# Mutational analysis of a nanobody designed against a DUF3224 protein

The nanobody covered a surface of the DUF3224 domain-containing protein from Cutaneotrichosporon made up of a strand rich in charged residues, a neighboring aromatic patch and nearby loops. All structures and effects reported here came from structure prediction, and none was measured.

Target sequence: MPSYKVSFTTDSWVEDKETLGDLTLAHVRTERTISGGVEGKALAMYIMTYYGPPSDDGKSPSGNASFDGEMVIHGSIDGKKGTFALRATGLYTGSVETTWTVVEGSGTGELAGIKGKGAYSLPKGHSSTTEAVLDVEF

Starting nanobody sequence: QVQLQESGGGLVQAGGSLRLSCAASGSTVSRYSVGWYRQAPGKQREFVAISSGRRTKYAGSVKGRFTISRDNAKNTVYLQMNSLEPEDTAVYYCNVPQGFGEYWGQGTQVTVSA

The predicted pose of the binder on its target:
Amino acid sequence: MPSYKVSFTTDSWVEDKETLGDLTLAHVRTERTISGGVEGKALAMYIMTYYGPPSDDGKSPSGNASFDGEMVIHGSIDGKKGTFALRATGLYTGSVETTWTVVEGSGTGELAGIKGKGAYSLPKGHSSTTEAVLDVEF
Amino acid sequence: QVQLQESGGGLVQAGGSLRLSCAASGSTVSRYSVGWYRQAPGKQREFVAISSGRRTKYAGSVKGRFTISRDNAKNTVYLQMNSLEPEDTAVYYCNVPQGFGEYWGQGTQVTVSA
Repeated sequence: MPSYKVSFTTDSWVEDKETLGDLTLAHVRTERTISGGVEGKALAMYIMTYYGPPSDDGKSPSGNASFDGEMVIHGSIDGKKGTFALRATGLYTGSVETTWTVVEGSGTGELAGIKGKGAYSLPKGHSSTTEAVLDVEF
Repeated sequence: QVQLQESGGGLVQAGGSLRLSCAASGSTVSRYSVGWYRQAPGKQREFVAISSGRRTKYAGSVKGRFTISRDNAKNTVYLQMNSLEPEDTAVYYCNVPQGFGEYWGQGTQVTVSA
């Protein structure tokens, strides 16, 4: 299965939070620009749970987050154009671990039949730009 | 990368008013949720207000007294604080959540005397 290195930046982040007891649940809308092995734009929506003790610097009252959601990518891979969806699952505990799974059947245009997975990890303290890997075929 | 700078804090008598400003650079605040938090000595940082698109939310202790607003042309978010009480004394921080990192300003001190 071909492997594509990508990078992405966050272009927007809007969240709506609700607190029940000691935990905070949020839904998030975020837009991204993707470049590298995949070129395009993305829209993601997550459900976030903020939990755990304050961050090490004491600035965040809950230093951890668990999240699940979907990310839709409109763009191109190897000159082939289309749209596809990724199911995303992740954990933030000072660093980030995220896995992606292609939603089979979501591919459109020249990306019809796309399948595979991806992931990224970010060390603590990192930036507006994220590097990731997509292992996909179509 | 977003950078945030708070201003407008100071000493005020109970019942008075202040307006805090959170000036942003490095990105456009209209694309982000922006919140206000406060931290009194010896206490955890607590939520005050958040503006998320067209929606706003307030902590119960400040609802009806504080108003969050935006001026997108100036890339700035405001917290209008009315009917201030000594219990509102704290360092006030603005915050832009962004996925796996949050951006915070350095804070502005608000002191409400009896």

Residues were numbered sequentially along each chain, without an antibody scheme. In the starting model, the binder's CDR1 and CDR2 loops followed the target strand from Asp11 to Glu18, while CDR3 reached the aromatic patch. Each candidate carried one binder mutation and was compared with the parent sequence, the best design at that point.

## 1. Ser33Ala

Ser33Ala in CDR1 was predicted to weaken binding greatly. The serine had paired its backbone with that of target Trp13 and hydrogen-bonded to the backbone of target Glu15. The candidate yielded no reliable complex, suggesting that the missing hydroxyl had helped anchor the loop.

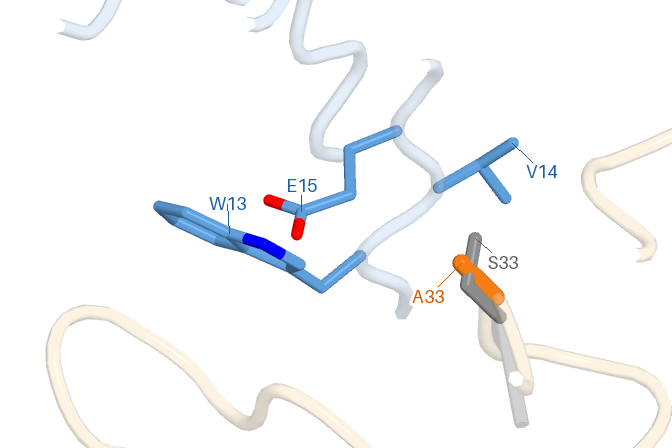
Ser33Ala, with the old side chain in gray, the new in orange, and target Trp13, Val14 and Glu15 in blue. Each close-up shows one of several predicted models, with close polar atoms joined by dashes; the text goes by what most predictions agree on, which may be fewer bonds.

## 2. Pro97Gly

The calculation disfavored Pro97Gly in CDR3. Proline had rested against target Trp13 and Glu15, whereas glycine only grazed Trp13 and may also have loosened the loop.

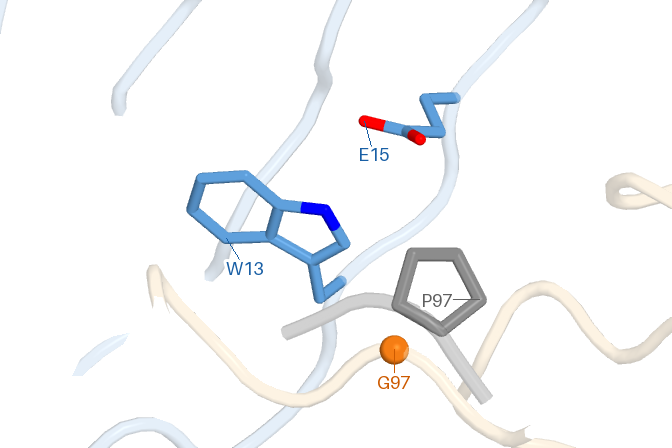
Pro97Gly beside target Trp13 and Glu15.

## 3. Ser52Ile

Ser52Ile in CDR2 was predicted to be tolerated, but was not retained. A hydrogen bond to the backbone of target Glu15 gave way to packing against Asp16. Binder Pro97 lost contact with target Trp13, while binder Phe100 gained target Trp13, Tyr46 and Met48, so gains may have offset losses.

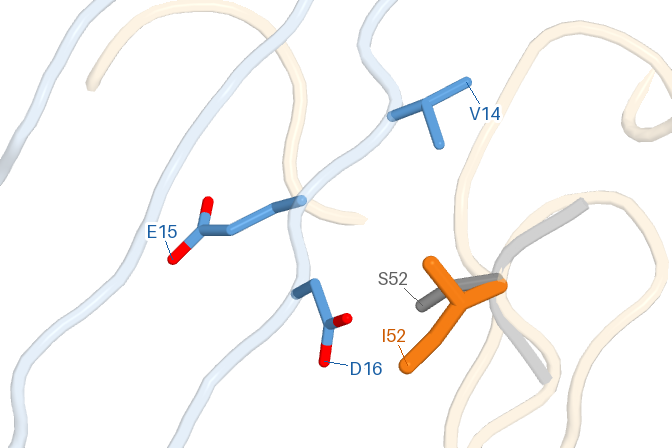
Ser52Ile with target Val14, Glu15 and Asp16.

## 4. Arg31Met

In CDR1, Arg31Met was predicted to be severely damaging. Arginine had formed a salt bridge with target Glu31, lain against Ser12 and hydrogen-bonded to the backbones of Asp11 and Trp13. With methionine the binder could not be placed confidently, possibly because the positive charge was gone.

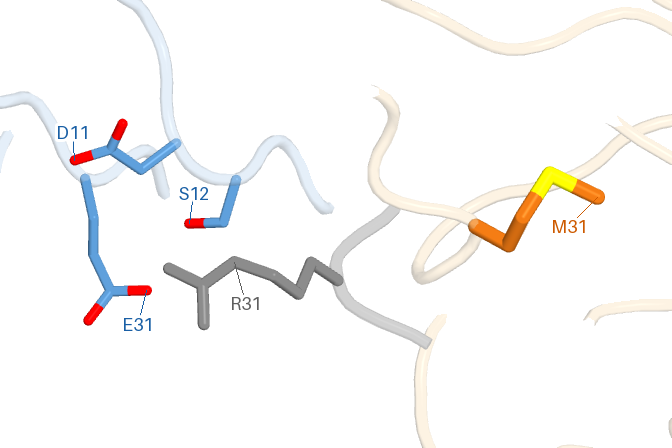
Arg31Met laid onto the earlier design's pose, with target Asp11, Ser12 and Glu31.

## 5. Pro97Ala

Pro97Ala left predicted binding about the same, and proline was kept. Alanine touched target Trp13 and Glu15 only lightly, and binder Gln98 left target Thr10. New contacts may have compensated: binder Tyr32 met target Asp11, and binder Phe100 met target Trp13 and Met48.

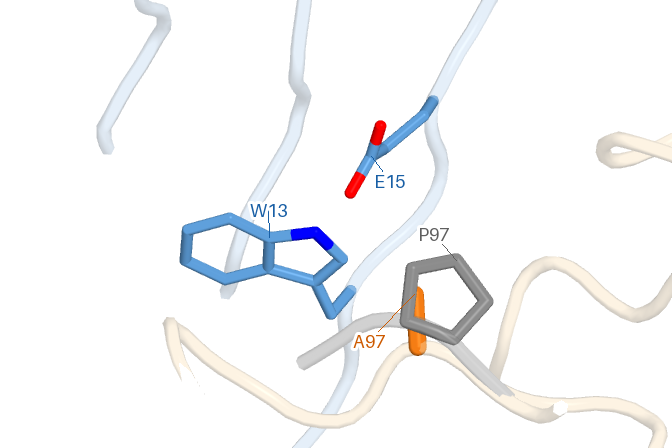
Pro97Ala beside target Trp13 and Glu15.

## 6. Ser33Asn

Ser33Asn was strongly disfavored by the calculation. Where serine had bonded to the target backbone at Trp13 and Glu15, asparagine gave no dependable binding geometry. Together with the alanine result, this suggested that the site needed both small size and a hydroxyl.

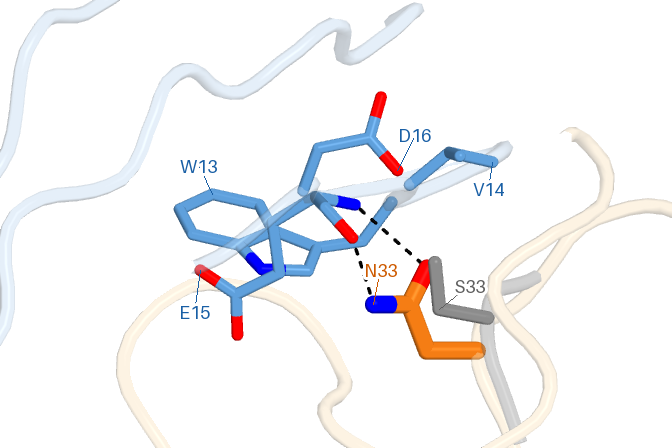
Ser33Asn with target Trp13, Val14, Glu15 and Asp16.

## 7. Arg55Phe

The calculation was indifferent to Arg55Phe in CDR2, which was not adopted. Phenylalanine lay against target Asp16 in place of arginine's salt bridge, so that charge pair appeared replaceable.

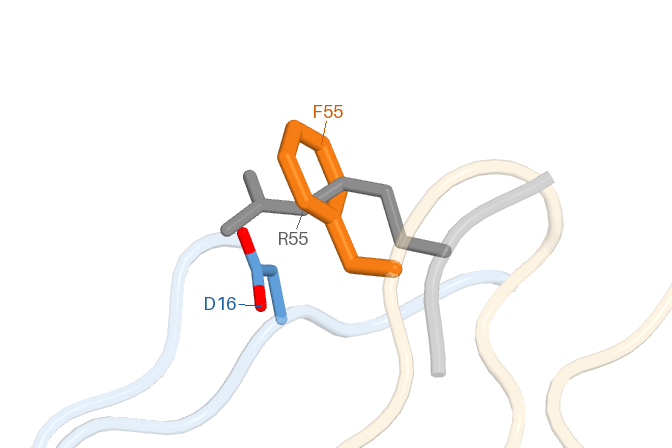
Arg55Phe next to target Asp16.

## 8. Tyr32Asp

Tyr32Asp in CDR1 was predicted to weaken binding sharply. The ring's packing against target Ser12 and Trp13 was replaced by a hydrogen bond to the Trp13 backbone, and binder Arg31 lost its backbone pairing with that residue. Binder Phe100 gained target Trp13 and Met48, but this apparently could not offset losing the ring and placing a negative charge beside an acidic strand.

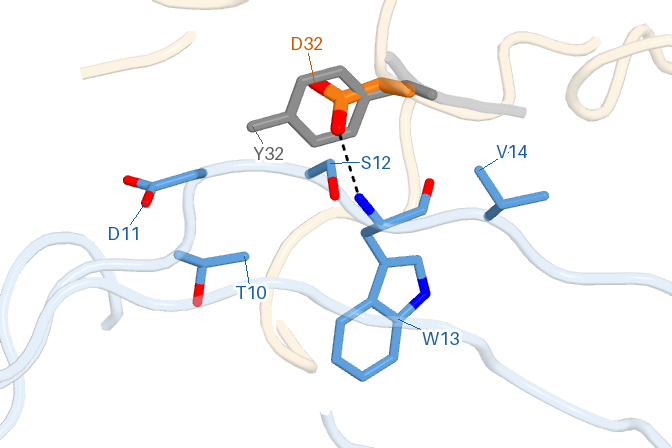
Tyr32Asp along target residues Thr10 to Val14.

## 9. Pro97Thr

Pro97Thr was predicted to be damaging. Threonine kept the contact with target Trp13 but not Glu15, while binder Gln98 lost target Thr10 and binder Phe100 gained target Trp13. A branched, polar side chain may have fitted less well than proline or alanine.

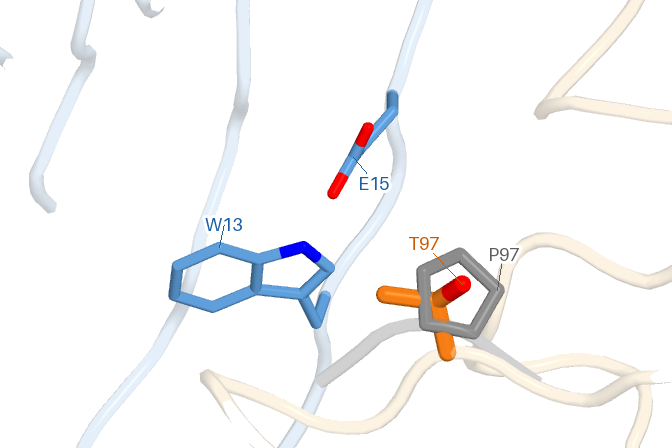
Pro97Thr beside target Trp13 and Glu15.

## 10. Ser52Arg

The calculation heavily disfavored Ser52Arg. Serine had hydrogen-bonded to the backbone of target Glu15, and no credible complex emerged with arginine. Because isoleucine had given up that bond without penalty, arginine's length or charge was the likelier cause.

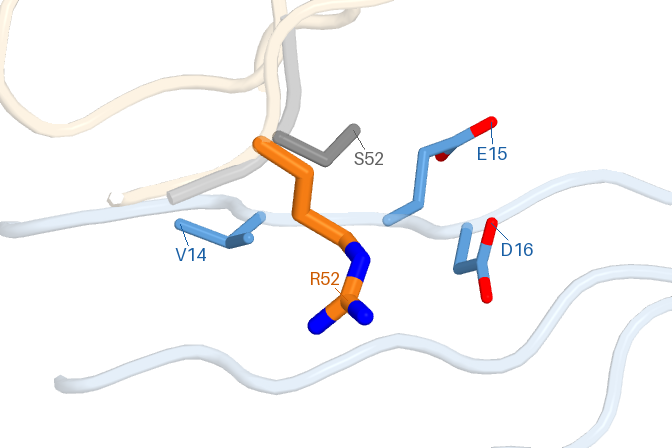
Ser52Arg with target Val14, Glu15 and Asp16.

## 11. Tyr32Arg

Tyr32Arg was predicted to weaken binding. Arginine hydrogen-bonded to the backbone of target Thr10 but did not reproduce tyrosine's packing against Ser12 and Trp13, although binder Phe100 again gained target Trp13 and Met48. Losses with either charge pointed to the value of the aromatic ring.

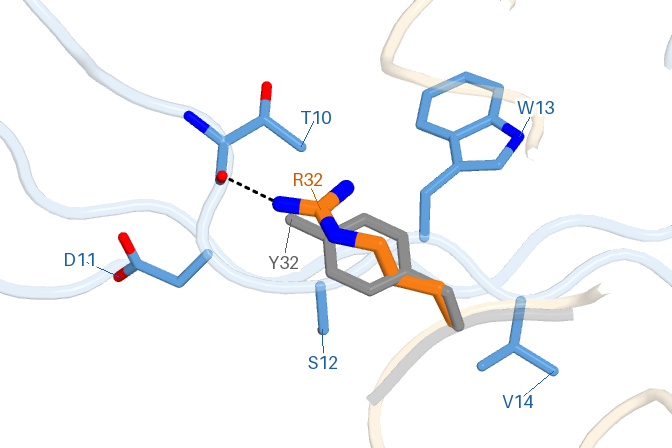
Tyr32Arg along target residues Thr10 to Val14.

## 12. Glu102Asn

Glu102Asn in CDR3 was predicted to strengthen binding, and this candidate became the parent sequence. Glutamate had hydrogen-bonded to target Ser60, which asparagine scarcely reached, so the contacts did not explain the gain. Removing a negative charge near a generally acidic target may have helped.

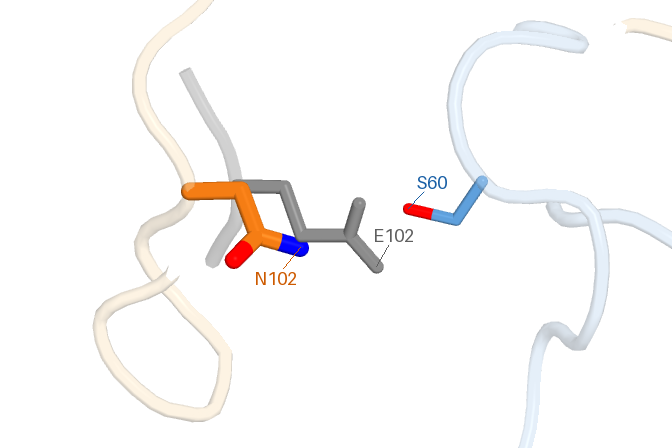
Glu102Asn next to target Ser60.

## 13. Pro97Ser

In the new parent sequence, Pro97Ser was predicted to be highly damaging. Proline's packing dwindled to marginal contacts with target Trp13, Glu15 and Lys17. Binder Arg31 lost its salt bridge to target Glu31, and framework Tyr37 and Gln44 lost target Pro61 and Pro54, respectively. Binder Arg45 gained a hydrogen bond to the backbone of target Lys59, and binder Phe100 reached target Tyr46. These scattered changes suggested a shift across the interface.

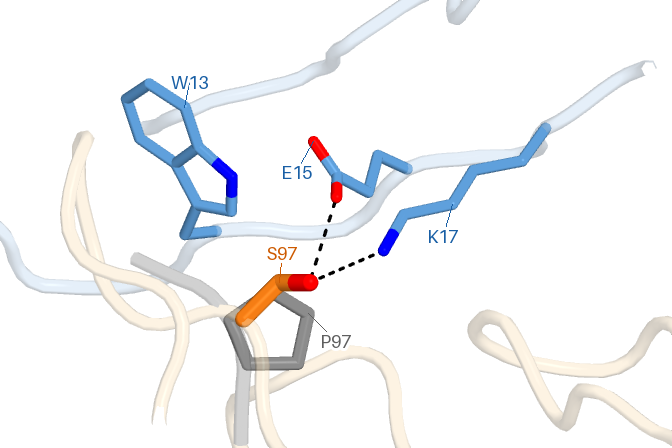
Pro97Ser with target Trp13, Glu15 and Lys17.

## 14. Phe100Trp

Phe100Trp in CDR3 was neutral in the calculation and was not carried forward. Both rings contacted target Phe67, Tyr92 and Val96, with tryptophan exchanging Met48 for Tyr120. This hydrophobic patch seemed to accommodate either aromatic residue.

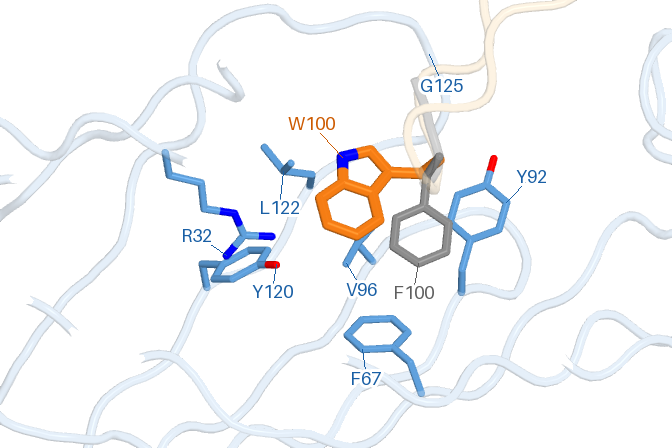
Phe100Trp among target residues including Phe67, Tyr92, Val96 and Tyr120.

## 15. Arg31Lys

Arg31Lys was predicted to be tolerated, leaving the parent sequence unchanged. Lysine preserved the packing against target Ser12 and the backbone pairing with Trp13, but lost the bond to Asp11 and the salt bridge to target Glu31. Set against methionine, this implied that positive charge mattered more than those particular bonds.

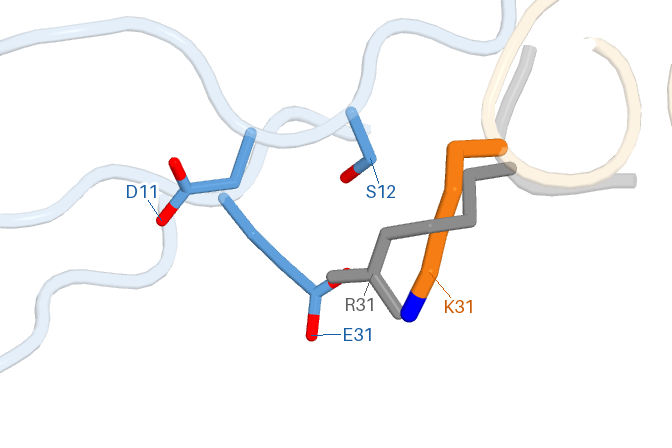
Arg31Lys with target Asp11, Ser12 and Glu31.

## 16. Ser52Asn

Ser52Asn made little difference to predicted binding, and serine stayed. Asparagine maintained the hydrogen bond to the backbone of target Glu15 and added contact with Val14, consistent with room for a modestly larger neutral residue.

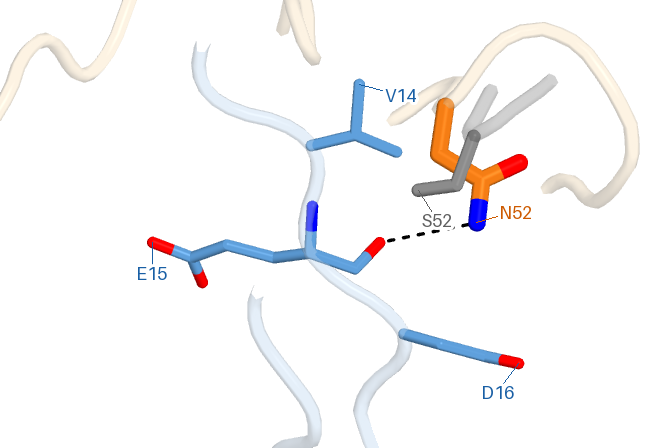
Ser52Asn with target Val14, Glu15 and Asp16.

## 17. Pro97Arg

Pro97Arg was disfavored by the calculation. Arginine formed a salt bridge with target Glu15 and a hydrogen bond with Tyr50, but left Trp13 and approached the positive charge of target Lys17. Binder Tyr32 gained target Asp11, and binder Gln98 lost target Thr10. Repulsion and lost packing probably outweighed the new bonds.

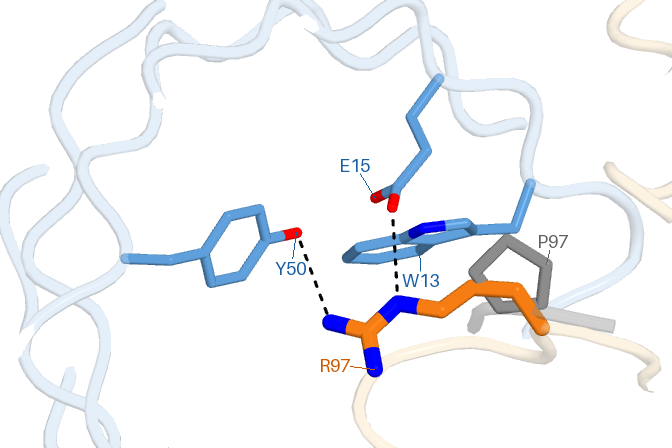
Pro97Arg with target Trp13, Glu15 and Tyr50.

## 18. Gly101Asn

Gly101Asn in CDR3 was predicted to be advantageous and was retained. Glycine had made no consistent contact, whereas asparagine hydrogen-bonded to His126 in a target loop, plausibly extending the interface. Here too, binder Tyr32 gained target Asp11 and binder Gln98 lost target Thr10.

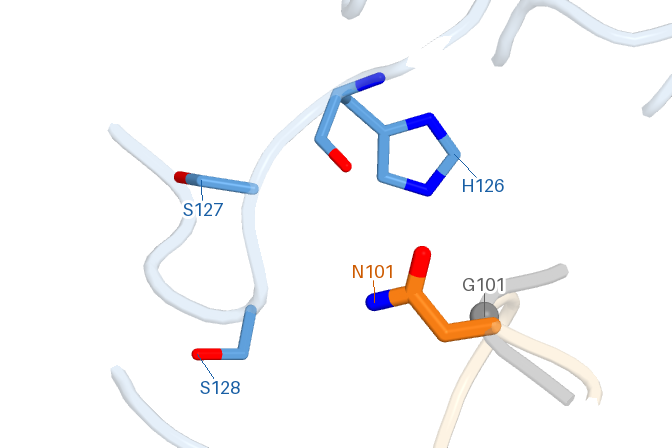
Gly101Asn with target His126, Ser127 and Ser128.

## Final design and target preferences

The best design was Gly101Asn+Glu102Asn, which had a confidently modelled interface and was predicted to bind more strongly than the starting nanobody.

Final sequence: QVQLQESGGGLVQAGGSLRLSCAASGSTVSRYSVGWYRQAPGKQREFVAISSGRRTKYAGSVKGRFTISRDNAKNTVYLQMNSLEPEDTAVYYCNVPQGFNNYWGQGTQVTVSA

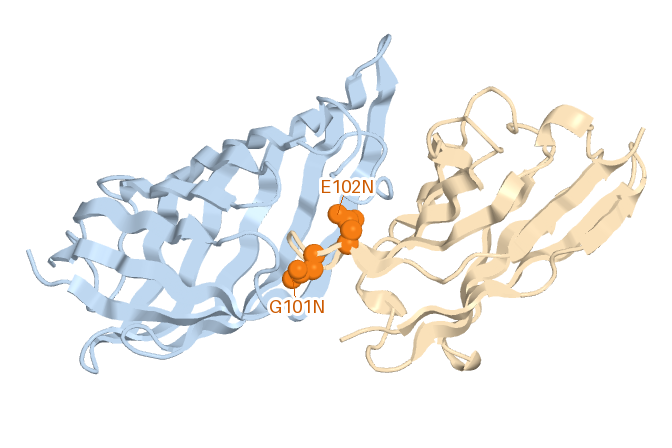
The final complex, with the target in pale blue, the binder in pale orange and the mutated side chains as orange spheres.

The predictions favored a binder whose CDR1 lay closely along the target strand around Trp13, with arginine or lysine at position 31, tyrosine at 32 and serine at 33. Many of the hydrogen bonds there involved the target backbone, yet the binder's side chains still mattered. Methionine at 31, either charge at 32, and alanine or asparagine at 33 were the choices to avoid.

In CDR3, the calculation preferred compact, nonpolar proline or alanine at 97, beside target Trp13, over glycine, threonine, arginine and especially serine. Either phenylalanine or tryptophan at 100 suited the patch of target Phe67, Tyr92 and Val96. The predicted gains came from neutral polar residues facing target loops: asparagine at 101 to reach target His126, and asparagine in place of glutamate at 102.

CDR2 was more permissive in the models. Position 55 accepted arginine or phenylalanine, and position 52 accepted serine, asparagine or isoleucine, but not the long, charged side chain of arginine.